# Designing a minibinder against a strand of a BTB domain

An isoleucine on a β-strand marks the center of this site on a BTB domain-containing protein from Pancrustacea. The starting design, a 63-residue minibinder, paired with its backbone and surrounded its side chain.

Target sequence: MAAEQQQFFLKWKDFHSNMVSSFRHLRDEKSFTDVTLACEGQTCNAHRMVLSACSPYFKSLLEENPSKHPIIILKDVPFSHLQSILEFMYAGEVNVSQEQLPAFLKTADRLQVKGLAEPSQNILSGKIG

Starting binder sequence: MSEELIEEAKRIAKRLGEVVTLKIVKDKDDGEELAGVLIPSDESLADSLRIDPDGNVYEVPPN

The predicted pose of the binder on its target:
Amino acid sequence: MAAEQQQFFLKWKDFHSNMVSSFRHLRDEKSFTDVTLACEGQTCNAHRMVLSACSPYFKSLLEENPSKHPIIILKDVPFSHLQSILEFMYAGEVNVSQEQLPAFLKTADRLQVKGLAEPSQNILSGKIG
Amino acid sequence: MSEELIEEAKRIAKRLGEVVTLKIVKDKDDGEELAGVLIPSDESLADSLRIDPDGNVYEVPPN
Repeated sequence: MAAEQQQFFLKWKDFHSNMVSSFRHLRDEKSFTDVTLACEGQTCNAHRMVLSACSPYFKSLLEENPSKHPIIILKDVPFSHLQSILEFMYAGEVNVSQEQLPAFLKTADRLQVKGLAEPSQNILSGKIG
Repeated sequence: MSEELIEEAKRIAKRLGEVVTLKIVKDKDDGEELAGVLIPSDESLADSLRIDPDGNVYEVPPN
């Protein structure tokens, strides 16, 4: 009997749901938050790494404007849309009413939110044209 | 144009009681104003606006 190299498969079954819950709690507690978003006279805090990972718009803006804790004022963005976009970035899902969906998706497209924004090439497809 | 972003920045400067520097971010394609980046320190940036707690606005010239 030869001694063989043994490996053990270790798996955390609920890893993804636990990570989502953990990052959401960090945001809500304002732990390690390093950017403030403002619109409609209201503010919320977030992690620039999450914003940058989920939005090329925020990634570029934050890389071009380094600061310890910038405040980003968003023009023509309803605060309810901002809150829903943040929930989507952190959790990968969000509830939006059918009535609000077109306006919400327009906001998400302007902010280039991954998973919600349509690629600009859709306009160039010409499938319907 | 910048009026909405400047007014929000004035409210923030007043709340903080500090001079802030505002840089207006525009869409590369059409020049539309999209956001303002506010730095609540006494850092001066070229092509920015400085706003004091009393709401006075000063332009910072290009380098």

All structures and outcomes described here were computed, and none was measured in the laboratory.

That isoleucine is target Ile73. Binder Leu34, Gly36 and Leu38, in and just before strand 2, made backbone hydrogen bonds with target Lys75, Ile73 and Ile71, respectively. Binder helix 1 covered the same stretch with Glu4, Leu5, Glu8 and Ile12. Each round made replacements in the best binder so far, called the reference.

## Round 1: Ala9Met, Lys23Asn, Glu32Met, Gly36Ile

Ala9Met, Lys23Asn, Glu32Met and Gly36Ile were predicted to be strongly deleterious. Binder Gly36 had paired with target Ile73 and Ala9 had grazed it, while Lys23 lay near target Glu64 and Asn65, and Glu32 near target Asp76. The variant could not be placed reliably. Bulk at positions 9 and 36 may have crowded the strand pairing.

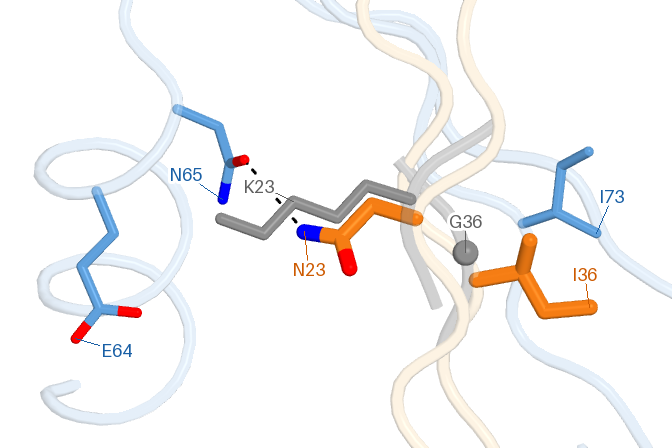
Gly36Ile and Lys23Asn near target Glu64, Asn65 and Ile73, with old side chains gray, new ones orange and target residues blue. These views use one predicted model apiece and draw its polar contacts as dashes; the description keeps to bonds found in a majority of the models.

## Round 2: Glu8His, Glu32Arg, Glu33Asp

With Glu8His, Glu32Arg and Glu33Asp, the design was predicted to bind worse. Binder His8 kept the contact with target Ile73 and added target Ala38, Cys39 and Gly41. Arg32 removed a like-charge pairing with target Asp76 but found no steady partner, and position 33 still only brushed target Lys75. These contacts do not explain the decline.

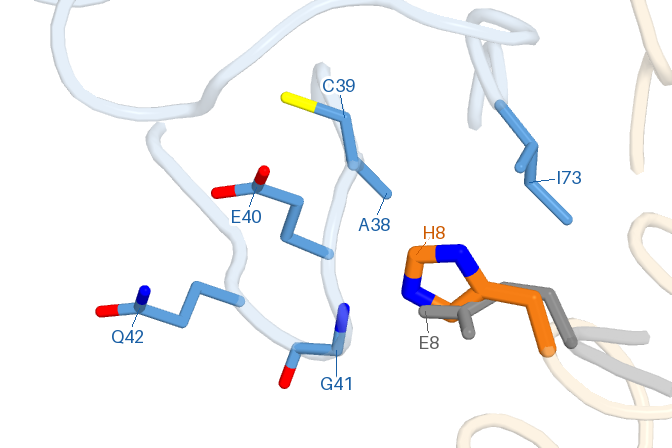
Glu8His among target Ala38, Cys39, Gly41 and Ile73.

## Round 3: Arg15Leu, Glu33Lys

Arg15Leu with Glu33Lys was computed to be unfavorable. Binder positions 15 and 33 lost their faint contacts with target Thr43 and Lys75, although binder Glu4 gained a salt bridge to that lysine. A new positive charge near target Lys75, or the loss of arginine's polar tip, may have outweighed the gain.

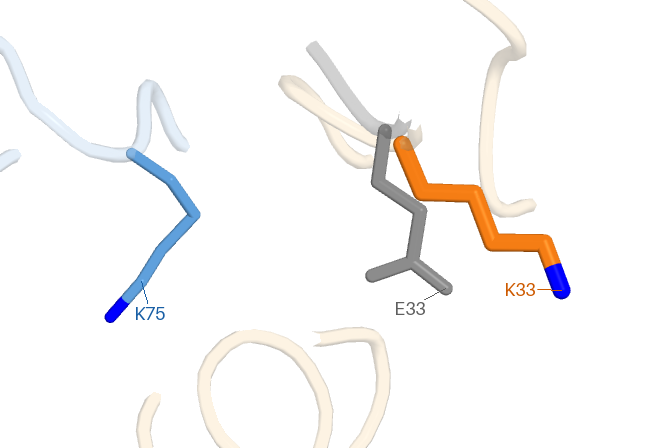
Glu33Lys beside target Lys75.

## Round 4: Met1Ile, Leu5Lys

Met1Ile and Leu5Lys made the design far less likely to bind, by the model, and left its position uncertain. Binder Met1 had no steady contact, whereas Leu5 had rested against target Ile73 and Lys75. Lys5 is therefore the likelier culprit, since it would swap hydrophobic packing for a charge beside another lysine.

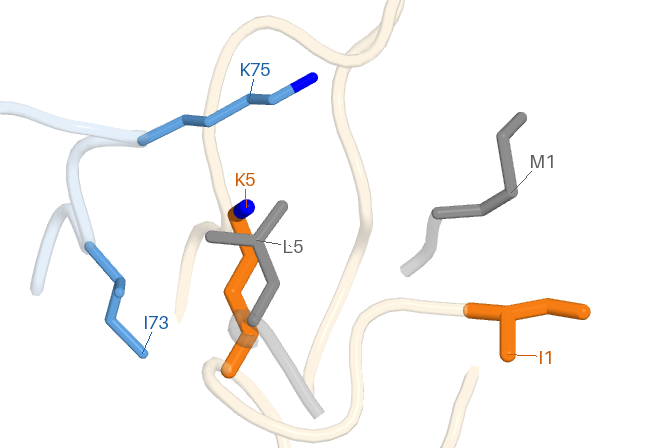
Leu5Lys and Met1Ile with target Ile73 and Lys75.

## Round 5: Glu8Lys, Ile12Met, Val25Ile, Leu34Gln

The combination of Glu8Lys, Ile12Met, Val25Ile and Leu34Gln was predicted to be deleterious. All four original residues had touched the target: Glu8 at Ile73, Ile12 at Ile71 and Ile73, Val25 at Leu61, and Leu34 at Tyr57. Polar glutamine may suit that aromatic ring less than leucine did, but no dependable complex emerged to check this.

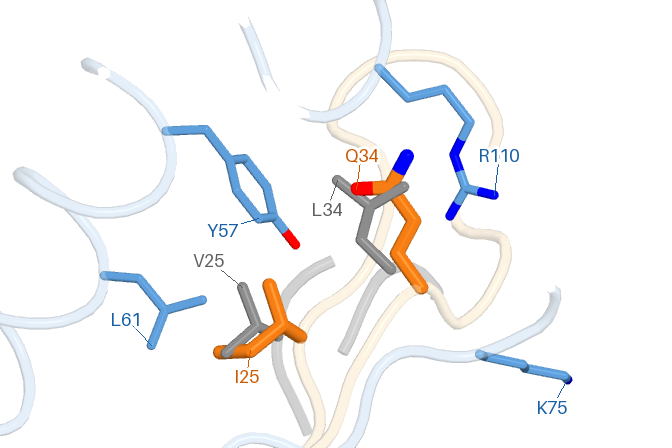
Leu34Gln and Val25Ile near target Tyr57, Leu61, Lys75 and Arg110.

## Round 6: Glu4Arg, Ala9Gly, Asp29Glu, Gly36Ala

The combination of Glu4Arg, Ala9Gly, Asp29Glu and Gly36Ala was predicted to be beneficial and replaced the starting design as the reference. Binder Glu4 had put a negative charge near target Asp76. Arg4 formed a salt bridge there while still leaning on target Lys75. Turning repulsion into attraction is a plausible explanation, though this replacement was never tested alone.

Binder Ala36 kept the backbone bond to target Ile73, Gly9 still grazed that residue, and Glu29 had no steady partner. Binder Leu34 also gained packing against target Arg110.

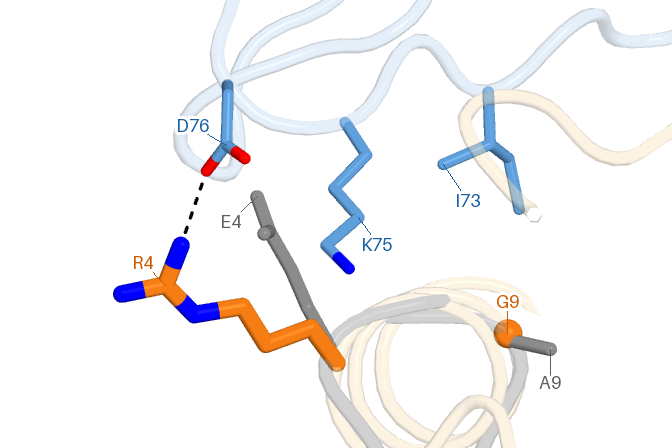
Glu4Arg and Ala9Gly with target Ile73, Lys75 and Asp76.

## Round 7: Ala35Ser, Ala36Trp, Leu38Met

Ala35Ser, Ala36Trp and Leu38Met were computed to be highly unfavorable, with no trustworthy placement. All three lay in the binder's pairing strand. Tryptophan was probably too large beside target Ile73. Serine also added polarity near target Tyr57, Leu61 and Leu74, and flexible methionine may have fitted target Ile71 and Ile73 less well than leucine.

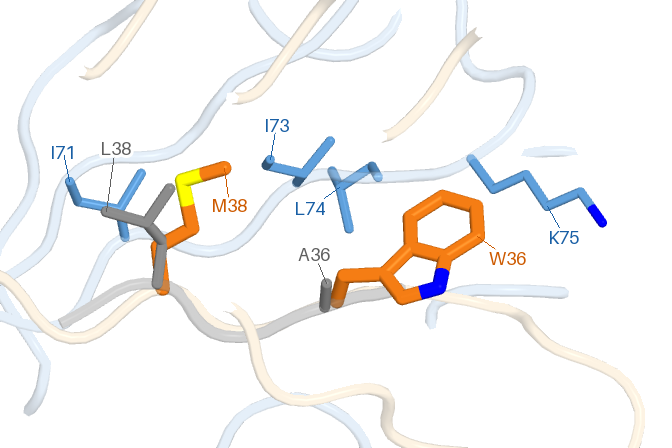
Ala36Trp and Leu38Met along target Ile71, Ile73, Leu74 and Lys75.

## Round 8: Ala36Asn, Val37Thr, Leu38Phe

The design carrying Ala36Asn, Val37Thr and Leu38Phe was predicted to bind far worse, and its contacts could not be read with confidence. Binder Val37 had nestled against target Leu61 and Asn65, where threonine would offer a similar shape but bury a hydroxyl. The larger side chains on either side may also have strained the backbone pairing.

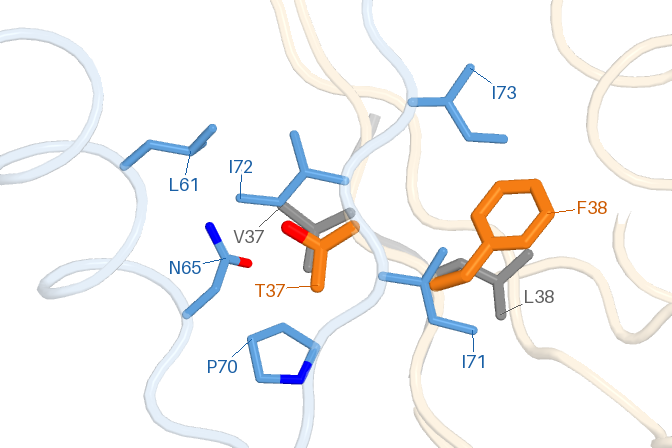
Val37Thr and Leu38Phe near target Leu61, Asn65, Ile71 and Ile73.

## Round 9: Arg15His, Leu38Val, Pro40Asn

By the model, Arg15His, Leu38Val and Pro40Asn left the design much less likely to bind. No convincing complex formed. Binder Arg15 had only skimmed target Gly41 and Thr43, as Pro40 had target His69. Leu38 was more deeply engaged, and the shorter valine may have failed to span target Ile71 and Ile73.

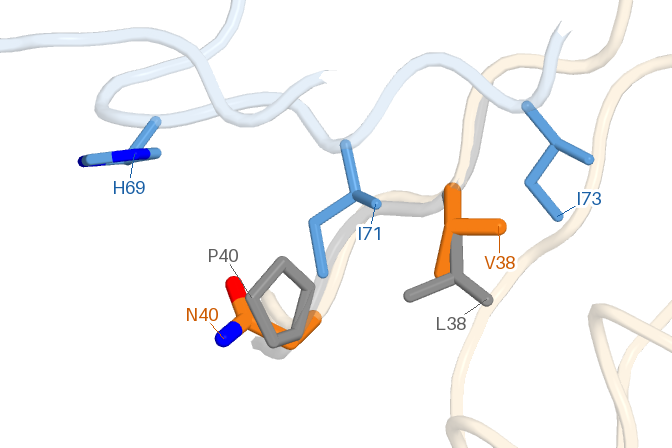
Leu38Val and Pro40Asn with target His69, Ile71 and Ile73.

## Round 10: Ile12Tyr, Leu38Tyr

Ile12Tyr and Leu38Tyr were predicted to be severely deleterious, and the binder's orientation became uncertain. The original side chains had converged on target Ile71 and Ile73 from helix 1 and strand 2. Two aromatic rings probably needed more room than that shared space offered.

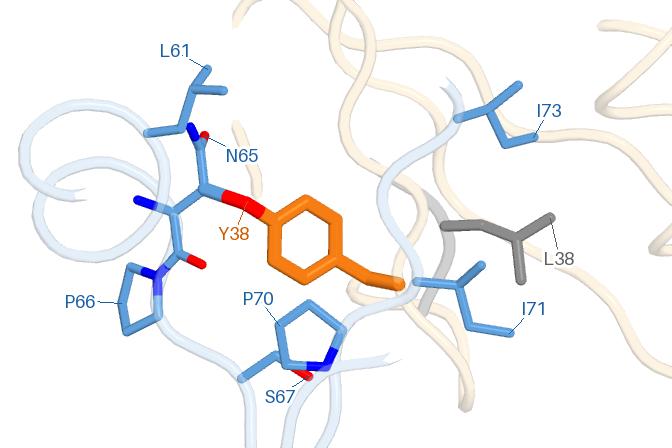
Leu38Tyr with surrounding target residues, including Pro70, Ile71 and Ile73.

## Round 11: Val37Ile, Ile39Arg

Val37Ile plus Ile39Arg was computed to be unfavorable. Binder position 37 still met target Leu61 and Asn65, and position 39 still met target Ser67. Binder Ala36 gained packing against target Ile73, while Leu34 lost its packing against target Arg110. The binder may have shifted, but the contacts give no clear cause.

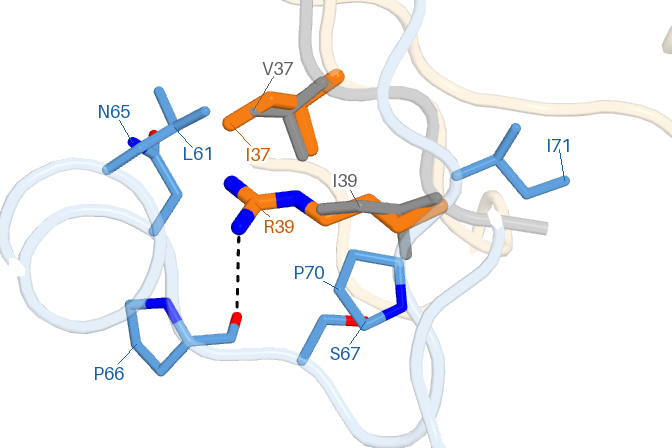
Val37Ile and Ile39Arg near target Leu61, Asn65, Ser67 and Pro70.

## Round 12: Ile12Leu, Ile39Val, Leu45Phe

With Ile12Leu, Ile39Val and Leu45Phe, the design was predicted to bind better and became the reference. Binder Leu12 kept target Ile73 but gave up target Ile71, and the smaller Val39 sat against target Pro70 instead of Ser67. Phe45 reached target Asn65, where leucine had made no steady contact, and binder Glu43 gained packing against target Ser67. Together the replacements seem to have fitted the binder more closely to this target loop.

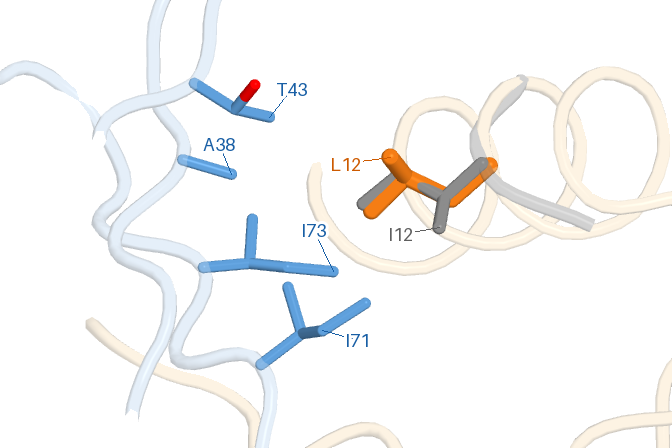
Ile12Leu among target Ala38, Thr43, Ile71 and Ile73.

## Round 13: Ser48Asp, Pro62Ala

Ser48Asp and Pro62Ala were computed to be strongly unfavorable. Neither position had a steady target contact before or after, yet binder Leu38 lost its packing against target Ile73. The effect was presumably indirect. Aspartate is a poor strand former and may have disturbed the binder's sheet from within strand 3.

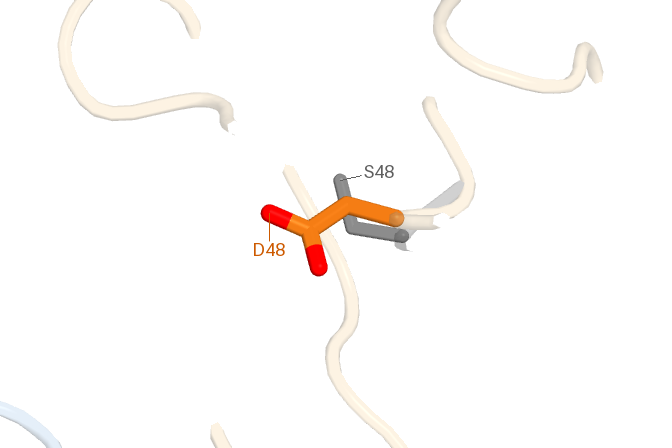
Ser48Asp, with no target residue close enough to be drawn.

## Round 14: Arg11Val, Ala36Tyr, Glu43Asp

After Arg11Val, Ala36Tyr and Glu43Asp, the design was predicted to bind much worse and had no reliable bound arrangement. Tyr36 again put bulk beside target Ile73. Binder Glu43 had hydrogen-bonded to target Ser67 and the backbone of target Lys68, which the shorter aspartate might not reach. Binder Arg11 had only brushed target Gly41.

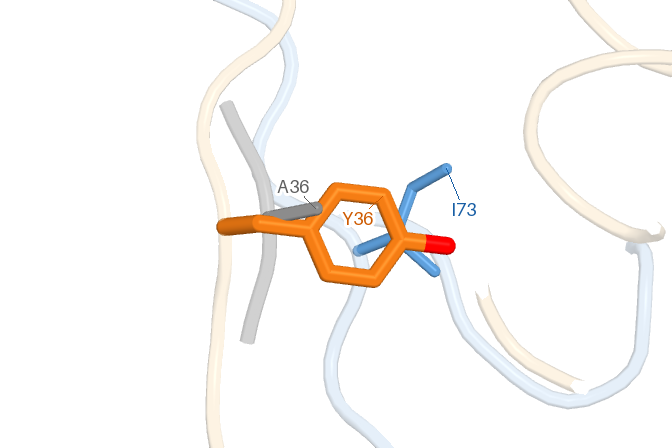
Ala36Tyr beside target Ile73.

## Round 15: Met1Ser, Pro62Ala

Met1Ser and Pro62Ala made the design more likely to bind, by the model, and both were carried forward. Binder Met1 had lacked a steady partner, whereas Ser1 hydrogen-bonded to target Lys75 through its backbone. A smaller side chain may have let the terminus approach. Ala62 still had no steady contact, and its acceptance here suggests that Ser48Asp was the problem in round 13.

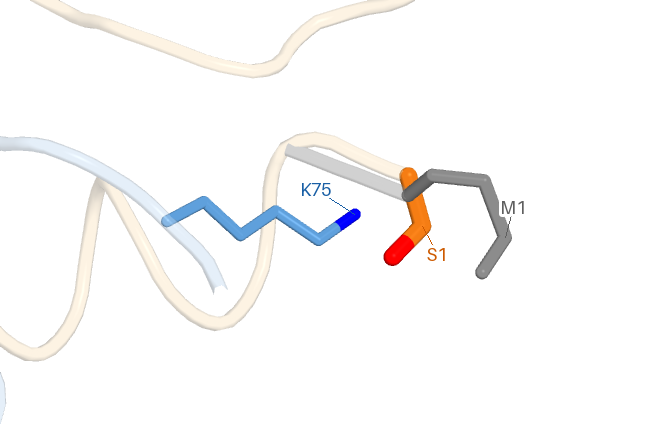
Met1Ser beside target Lys75.

## Round 16: Asp30Thr, Glu33Val

Asp30Thr and Glu33Val were predicted to be deleterious. Position 30 stayed out of steady contact, while binder Val33 packed against target Lys75, which glutamate had only grazed. Binder Val25 and Ala35 also gained packing, against target Leu61 and Leu74. However, the hydrogen bonds from binder Ser1, Arg15 and Leu34 to target Lys75, Gly41 and Arg110 disappeared. The added packing apparently did not compensate.

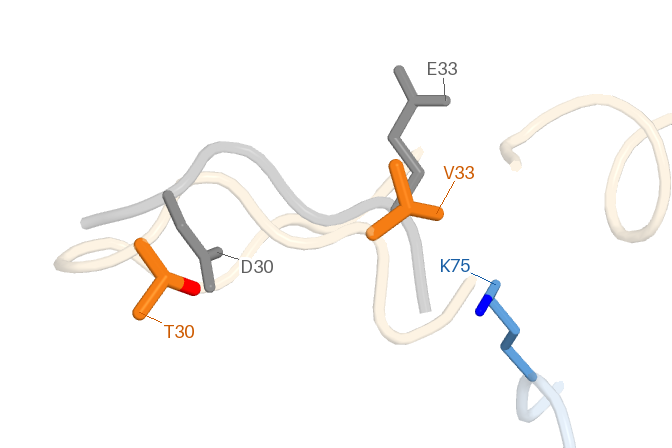
Glu33Val and Asp30Thr with target Lys75.

## The best design and what the predictions favor

The round 15 design was the best overall and was predicted to bind far better than the start, with a confidently modelled interface. It carried Met1Ser, Glu4Arg, Ala9Gly, Ile12Leu, Asp29Glu, Gly36Ala, Ile39Val, Leu45Phe and Pro62Ala.

Final binder sequence: SSERLIEEGKRLAKRLGEVVTLKIVKDKEDGEELAAVLVPSDESFADSLRIDPDGNVYEVPAN

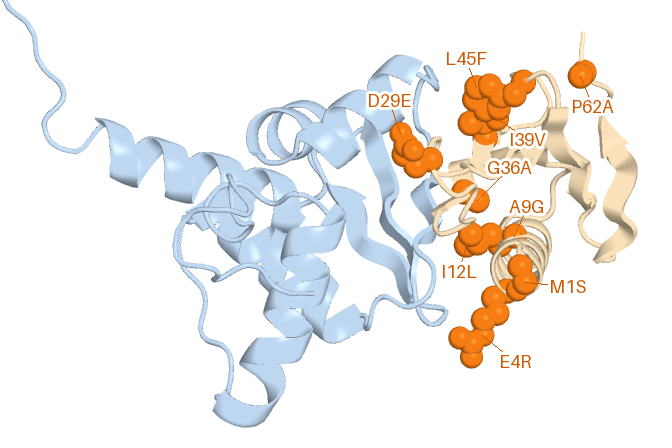
The final complex, with the target pale blue, the binder pale orange and side chains that differ from the start as orange spheres.

The predictions favor a binder that pairs positions 34, 36 and 38 with the backbone of target Lys75, Ile73 and Ile71. They favor a tiny side chain at 36, leucine at 34 and 38, and aliphatic cover for target Ile73 from binder Leu5 and Leu12. Compact valines at 37 and 39 and phenylalanine at 45 suit the surface around target Leu61, Asn65 and Pro70.

Around this core, they favor polar partners: binder Arg4 for target Asp76, Lys28 for target Glu64, Glu43 for target Ser67 and Lys68, Glu8 and Arg15 for the backbone of target Gly41, and the Ser1 backbone for target Lys75.

They disfavor bulk at 36, aromatics at 12 and 38, lysine at 5, aspartate at 48, and packing gained at the expense of hydrogen bonds. Because replacements always came in groups, each of these single-position preferences remains an inference.